# Shaping a Helical Minibinder Against a Thermoprotei DNA-Binding Protein

## The target and its site

The target is a DNA-binding protein from the archaeal class Thermoprotei, possibly just one domain of it. Its site combines an early loop with the surfaces of nearby helices.

Target sequence: MVSRVNRANVLYRSYDEVKALVVLTIISFIRKTKGSAITFTAKKIAVSAGLPAQPVILTLVKDVLENLSKEGLIDVYSRTSHGVKYMITKSSALWLIAKGEKKKPLRSSYLETIIPMITKRKSILK

Starting design, an 82-residue minibinder: SSEEEEERRRRRRRREEIESLKEILEGAGIREIKHLLRIFKKALRNVDPKDKYFRDLFKEIIRIAREYLRRKIREERRRRRQ

Folding the sequences together gives this model.
């Protein structure tokens, strides 16, 4: 477990840090799957990202996922009283980028501010 | 005493949650804190009415975030006068 807590906990727990970790985790899920779709919850993302599965962090993770859905990068698969399940498929620009199948840069105003952070963290995360 | 131990663990988790929040707020600008407040207020509205712990937690989170926001605004006003 490579924990962000051990390196610079205070400085790397901003909203943009959470956003970057969520996106990197989704990319990781896509790269590991042989299927054409994956589903996940805010809790699954937080745990896989190494983030505490505690109310404040889960609230931030959920906000990131909702914004990705608003931009068409992921879909809401279901909304129940027990939570929201999200889905990403091969039709998503994020999926194509994760598989190395998209030549054009991702055009997303929501993600633009974290592009450098994602690039730097990818090399740190191994 | 198992109830007492669980209550003590709950208080520790809440304290840890609040300290994590303060670290995020300390590094945040005014615009980010306003954004966080909108997120936390929405979360409070959606808390299960039976979940007193989460309701009280998000009320406290919002109070702290407002305190940080007021401080950051004061600091920004002082900086501009210099």
């Amino acid at each position: 477990m490579v924990s962000r807590v051990n390196r610079a906990n205070v400085l790397y727990r901003s909203y943009d840090e959470v956003k970057a970790l969520v996106v990197l985790t989704i990319i990781s899920f896509i790269r590991k799957t042989k299927g054409s779709a994956i589903t996940f919850t805010a809790k699954k993302i937080a745990v896989s990202a190494g983030l505490p599965a505690q109310p404040v962090i889960l609230t931030l993770v959920k906000d990131v996922l909702e914004n990705l859905s608003k931009e068409g990068l992921i879909d809401v698969y279901s909304r129940t009283s027990h939570g929201v399940k999200y889905m990403i498929t091969k039709s998503s620009a994020l999926w194509l980028i994760a598989k190395g199948e998209k030549k054009k840069p991702l055009r997303s105003s929501y993600l633009e501010t974290i592009i450098p952070m994602i690039t730097k963290r990818k090399s740190i995360l191994k | 005493s198992s109830e007492e131990e669980e209550e003590r663990r709950r208080r520790r988790r809440r304290r840890e949650e609040i300290e994590s929040l303060k670290e995020i707020l300390e590094g945040a600008g005014i615009r980010e804190i306003k954004h966080l407040l909108r997120i936390f207020k929405k979360a409070l509205r959606n808390v299960d009415p039976k979940d007193k712990y989460f309701r009280d937690l998000f009320k406290e989170i919002i109070r702290i975030a407002r305190e940080y926001l007021r401080r950051k605004i004061r600091e920004e006003r002082r900086r501009r006068r210099q």

The target's loop runs through Arg13 and Ser14 into a helix bearing Tyr15 and Asp16. Alongside, Gln54 leads into another helix carrying Pro55, Val56, Thr59, Leu60 and Asp63. Three binder helices face this surface.

All structures and outcomes here come from computer prediction, and none from a laboratory measurement. Each variant is built on and compared with the working design, the best one so far. Replacements always refer to the binder.

## Helix 1 and its neighbors

E17Y+L57T makes predicted binding much weaker. In the starting design, Glu17 on helix 1 lies against the target's Gln54, Pro55 and Val56, and Leu57 on helix 3 also meets Pro55. The variant has no reliable placement on the target. A bulky ring and a shorter, more polar side chain could each disturb this patch.

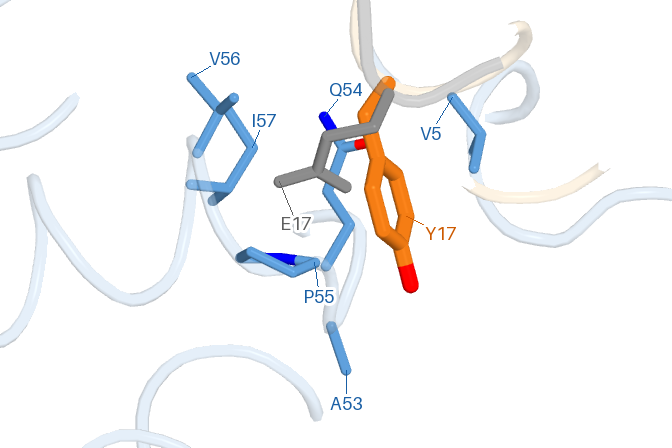
E17Y beside target Gln54, Pro55 and Val56, with the old side chain gray, the new one orange and the target's residues blue. Here and below, any dashes link polar atoms that lie close in one sampled model; the text follows the consensus of the predictions, so the two can differ.

E16V+E17R is strongly disfavored by the calculation, which settles on no clear binding mode. Binder Glu16 has no steady target contact to lose, so suspicion falls on the longer, oppositely charged Arg17, although valine is also a poor helix former.

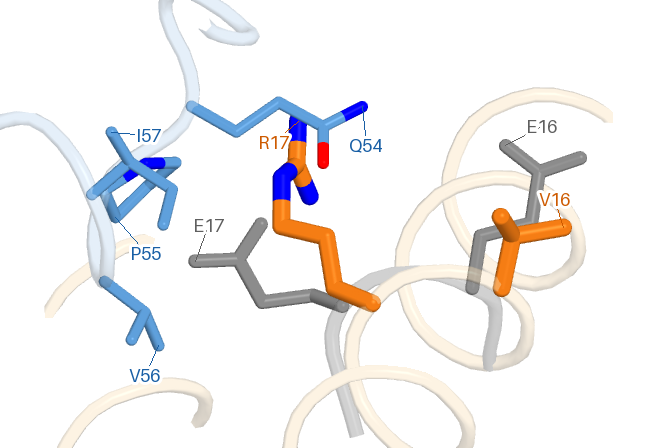
E16V+E17R laid onto the earlier pose, near target Gln54 to Ile57.

With I24V+H35N, predicted binding is about unchanged, but the binder sits differently. Ile24 on helix 1 rests on the target's Arg13, whereas Val24 reaches Leu11. On helix 2, His35 lies against target Tyr15, whereas Asn35 hydrogen-bonds to the backbone of Leu11 and Arg13. The new contacts seem only to make up for the old, and the starting design stays.

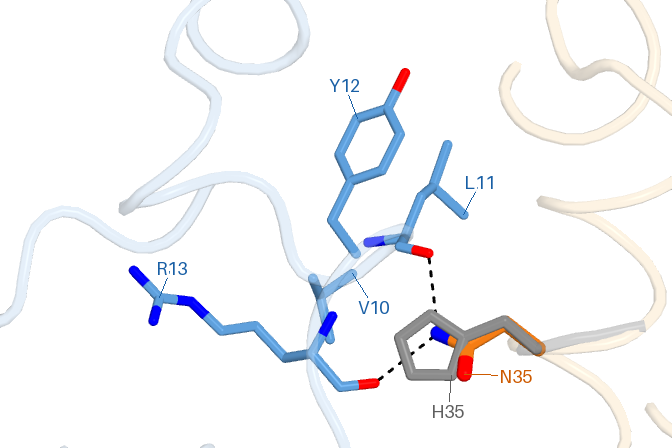
H35N near target Leu11 to Arg13, with the old binder laid onto the new pose.

The calculation strongly disfavors E17L+H35K and gives no dependable complex. Leucine removes the binder's carboxylate beside target Gln54 to Val56, while a flexible lysine replaces the ring against target Tyr15. Either change could be responsible.

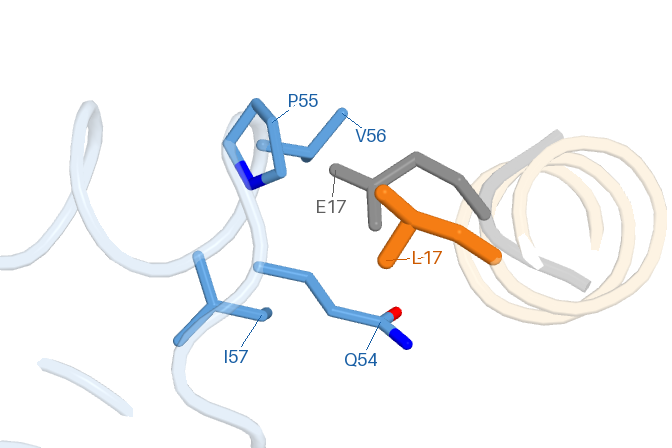
E17L laid onto the earlier pose, beside target Gln54 to Ile57.

## The face of helix 2 and the target loop

Predicted binding is far weaker for I39W+A43S. On helix 2, Ile39 fits among the target's Tyr15, Leu60 and Asp63, and Ala43 grazes Thr59. The variant cannot be placed with confidence, perhaps because tryptophan is too large for the space that isoleucine fills.

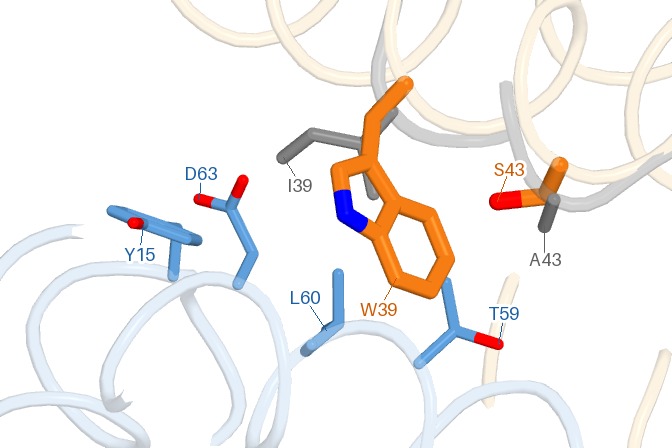
I39W+A43S laid onto the earlier pose, facing target Tyr15, Thr59, Leu60 and Asp63.

E23I+D56S gives stronger predicted binding and becomes the working design. Glu23 on helix 1 only brushes the target's Asn9 and Val10, but Ile23 packs against target Arg13, whose long carbon stem can suit a nonpolar partner. Binder Ile24 also gains contact with target Ser14, and binder Leu36 with Tyr15. Position 56 on binder helix 3 has no steady contact before or after, so Ile23 is the likelier cause, though it is not tested alone.

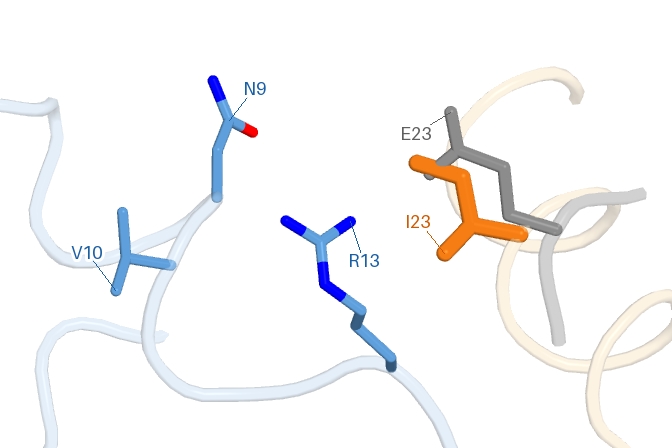
E23I near target Asn9, Val10 and Arg13.

H35Q+F40V is heavily disfavored by the calculation, with no trustworthy pose. Binder His35 gives up its ring beside target Tyr15, and binder Phe40, which covers target Val56 and Leu60, shrinks considerably. Valine probably cannot span those two nonpolar side chains.

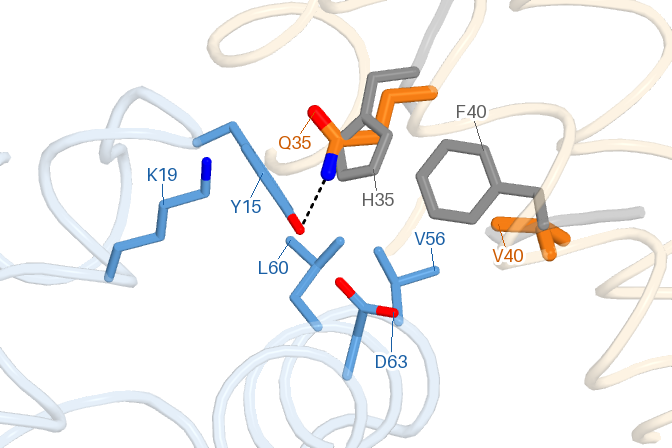
H35Q+F40V opposite target Tyr15, Val56, Leu60 and Asp63.

For L36P+F58L, predicted binding is much weaker and the docking is uncertain. Leu36 on helix 2 leans on the target's Tyr15, and Phe58 on helix 3 covers its Pro55, Val56 and Thr59. Proline lacks the backbone NH needed within a helix and may distort helix 2, so the result says little about leucine at 58.

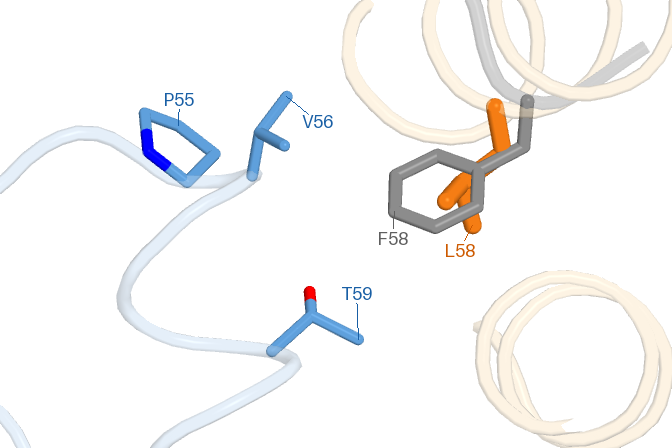
F58L beside target Pro55, Val56 and Thr59.

## Around the target's Val56

E17H+L21N also leaves predicted binding far weaker, without a well-defined complex. In the working design, Glu17 touches target Gln54 and Val56 and hydrogen-bonds to the Val56 backbone. An exposed NH near the start of a helix suits a carboxylate, which histidine would imitate poorly. Binder Leu21 has no steady target contact here, but asparagine could unsettle the binder's own packing.

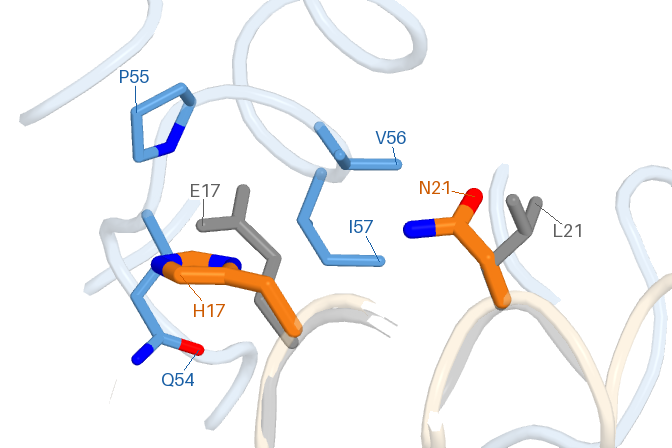
E17H+L21N laid onto the earlier pose, near target Gln54 to Ile57.

The calculation disfavors F40N+A43G by a wide margin and finds no convincing placement. A small polar amide replaces the binder's ring over target Val56 and Leu60, plausibly leaving them poorly covered. Glycine removes the light touch on target Thr59 and may loosen helix 2.

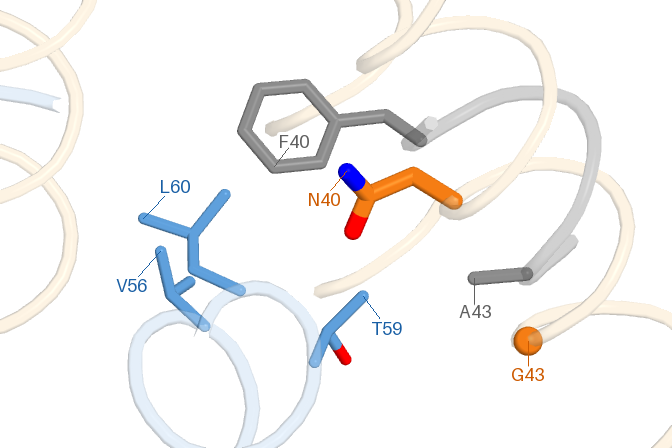
F40N+A43G facing target Val56, Thr59 and Leu60.

With E17Y+I61E, predicted binding is again much weaker, and no reliable pose emerges. Tyrosine displaces the glutamate bonded to the target's Val56 backbone, while Ile61 on helix 3, which also packs against Val56, becomes charged. Both seem poor matches for that spot.

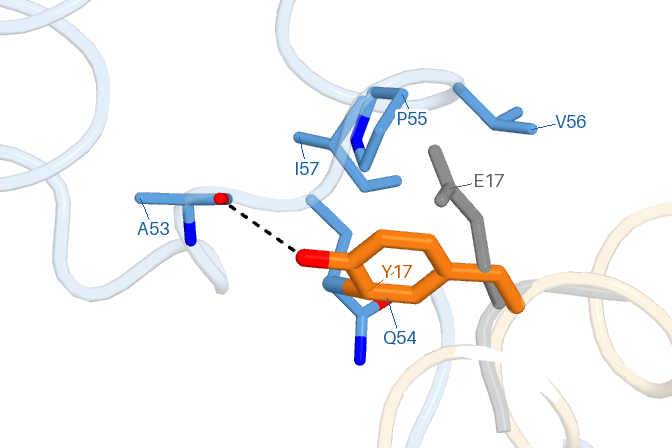
E17Y beside target Ala53 to Ile57.

## The Tyr15 side and the rim

S20K+E32Q is favored by the calculation and is carried forward as the working design. Glu32 on helix 2 sits close to the target's Asp16, bringing two negative charges together. Neutral Gln32 keeps a similar shape and packs against target Tyr15. On helix 1, Ser20 skims target Tyr12, and Lys20 skims both Tyr12 and Pro52. Relief of the repulsion is a reasonable explanation, although lysine may contribute.

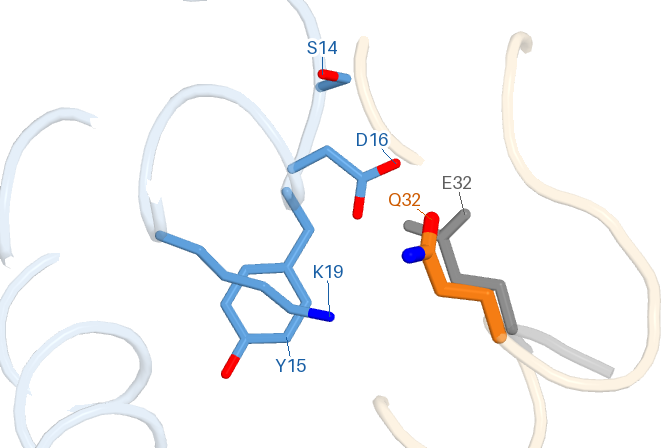
E32Q near target Ser14, Tyr15, Asp16 and Lys19.

R13Y+L36M yields far weaker predicted binding. The binder's own Arg13, on helix 1, hardly reaches target Gln54, whereas Tyr13 packs against it. Binder Lys20 gains a hydrogen bond to Gln54 and contact with Pro52, and binder Glu17 meets Pro55. However, Met36 turns to target Leu60 where Leu36 met Tyr15. Binder Gln32 and Ile39 also leave Tyr15, and Ile24 leaves Ser14. The gains around Gln54 apparently cannot pay for these losses.

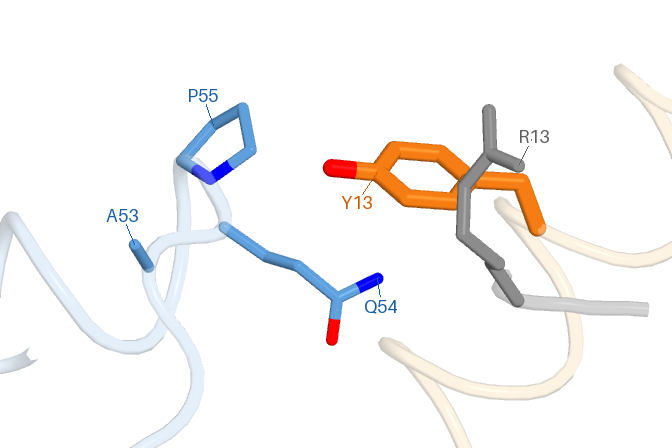
R13Y beside target Ala53, Gln54 and Pro55.

I39L+F58V is strongly disfavored by the calculation, leaving the binding mode unresolved. Binder Ile39 lies between target Tyr15 and Asp63, and leucine has the same size but branches differently. Valine offers much less surface than binder Phe58 to target Pro55, Val56 and Thr59. Nonpolar character alone seems insufficient at one or both positions.

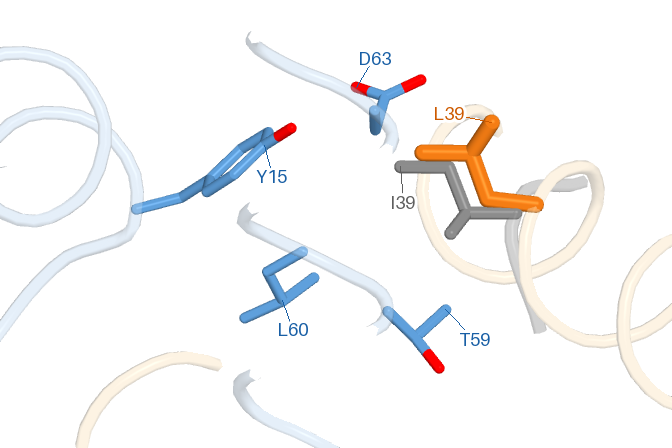
I39L laid onto the earlier pose, among target Tyr15, Thr59, Leu60 and Asp63.

Predicted binding is stronger with H35Q+F54T, which takes over as the working design. Binder His35 had come to hydrogen-bond with target Asp63, yet Gln35 only grazes Asp63 and Tyr15. On helix 3, Thr54 likewise keeps just a trace of Phe54's contact with target Pro55. These local losses do not explain the gain, which may come from reseating: binder Leu21 now meets target Val56 and Phe40 reaches Thr59, although Ile24 loses Tyr12 and Phe58 loses Thr59. Since glutamine is acceptable here, F40V becomes the likelier culprit in H35Q+F40V.

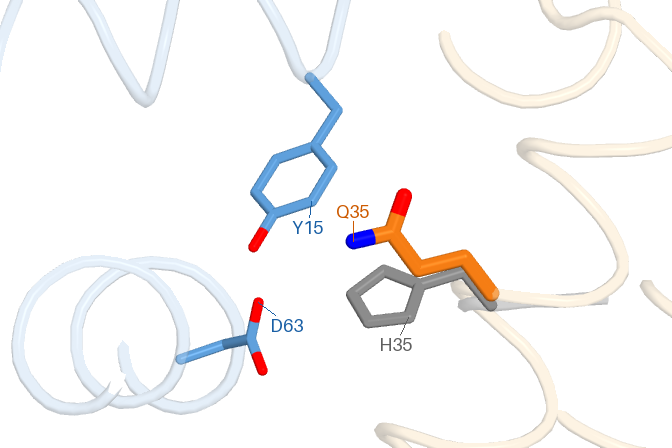
H35Q near target Tyr15 and Asp63.

## Across the Val56 and Tyr15 patches

I24V+F58W makes predicted binding far weaker. Binder Trp58 adds target Thr59 to the Pro55 and Val56 that Phe58 covers, but binder Val24 trades Ile24's packing on Ser14 for faint contact with Tyr12 and Arg13. Binder Leu21, Ile23 and Phe40 lose target Val56, Arg13 and Thr59, respectively. Val24 appeared earlier in a neutral variant, so the larger ring may be pushing its neighbors away, though that earlier pose differed.

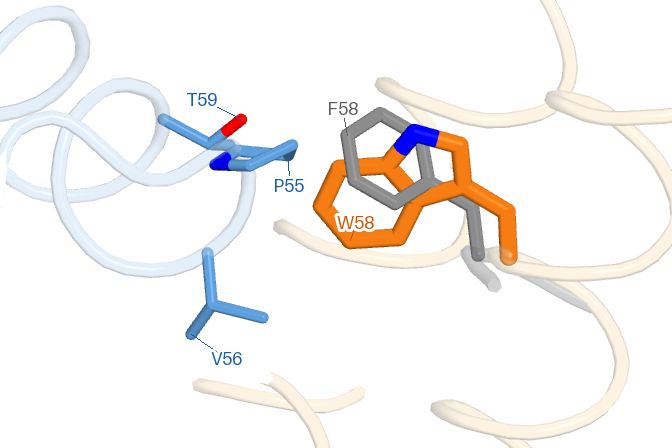
F58W against target Pro55, Val56 and Thr59.

The calculation strongly disfavors E17L+L57E. Binder Leu17 packs against target Val56 and Ile57 but cannot make glutamate's hydrogen bond to the backbone. Binder Glu57 still touches Val56, now bringing a charge to that nonpolar surface. Binder Ile24 and Thr54 gain packing on target Tyr12 and Pro55, while Ile39 loses Tyr15 and Gln32 loses the hydrogen bond it has formed with Asp16. The result suggests that touching Val56 is not enough without matching chemistry.

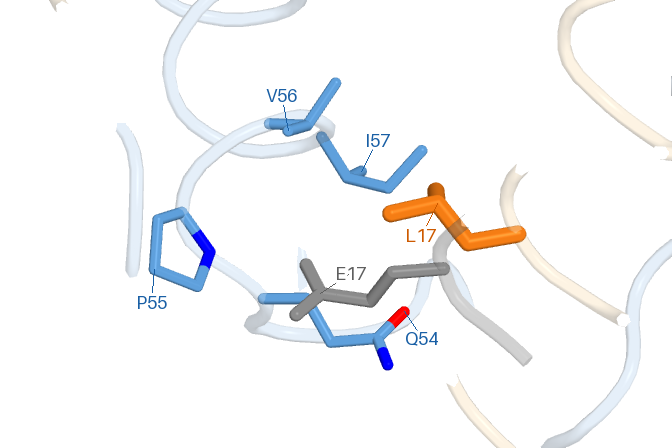
E17L beside target Gln54 to Ile57.

With Q32L+Q35L, predicted binding is much weaker and no pose is dependable. Binder Gln32 both packs on target Tyr15 and bonds to Asp16, and binder Gln35 lies lightly against Tyr15 and Asp63. Leucines could suit the tyrosine ring, but they offer neither aspartate a hydrogen bond, which may explain the drop.

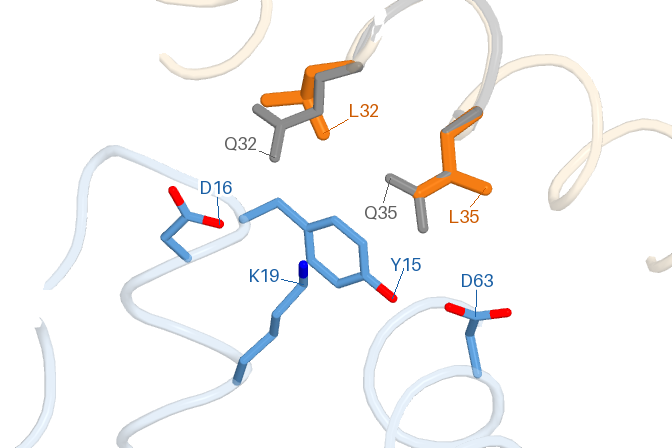
Q32L+Q35L laid onto the earlier pose, near target Tyr15, Asp16, Lys19 and Asp63.

F40H+Y53I is disfavored by the calculation by a large margin, and the pose shifts. Binder His40 retains target Val56 and Thr59 but loses Phe40's contact with Leu60. Binder Ile39 picks up Thr59 and Leu60, and Lys20 moves from target Tyr12 to Gln54. Binder Glu17 loses both its packing and its hydrogen bond to Val56. Position 53 on helix 3 has no steady target contact either way, so the smaller, more polar ring at 40 is the likelier cause.

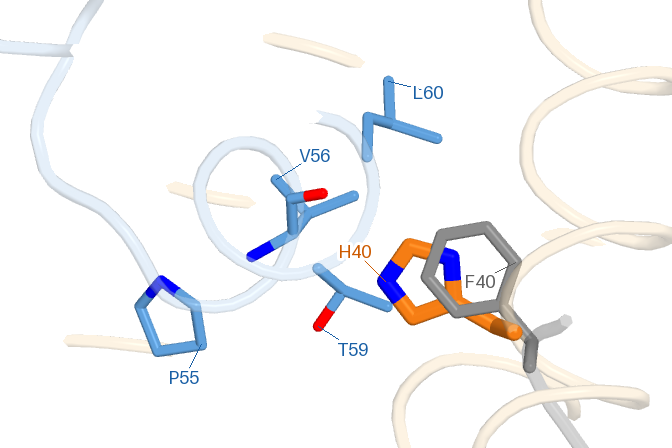
F40H near target Pro55, Val56, Thr59 and Leu60.

## What the target wants from a binder

The best design overall carries S20K+E23I+E32Q+H35Q+F54T+D56S. Its predicted binding is far stronger than that of the starting design, and its interface is modelled with confidence.

Final design: SSEEEEERRRRRRRREEIEKLKIILEGAGIRQIKQLLRIFKKALRNVDPKDKYTRSLFKEIIRIAREYLRRKIREERRRRRQ

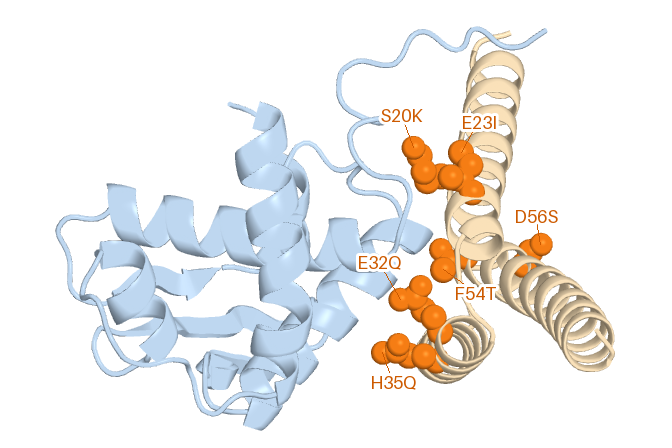
The whole final complex, with the target pale blue, the binder pale orange and the side chains that differ from the start as orange spheres.

Because the replacements come in pairs, preferences at single positions remain inferences. The predictions favor a nonpolar cluster around the target's Val56, made from binder Leu21, Phe40, Leu57, Phe58 and Ile61. Phenylalanine is preferred at 40, where it extends to target Thr59 and Leu60, and at 58, where it covers Pro55. Beside this cluster, binder Glu17 bonds to the Val56 backbone, and every variant that replaces it is strongly disfavored.

At the target's Tyr15, the predictions favor binder Leu36 and Ile39, together with a neutral, hydrogen-bonding Gln32 facing Asp16. Along the target loop they favor binder Ile23 on Arg13 and Ile24 on Ser14, with Lys20 against Tyr12. Binder positions 35 and 54 can accept polar side chains that make little contact.

The calculation argues against charges or smaller side chains in the Val56 cluster, tryptophan at 39 or 58, and proline within helix 2. It also argues against a negative charge facing the target's Asp16, and against leucines in place of both glutamines near its aspartates.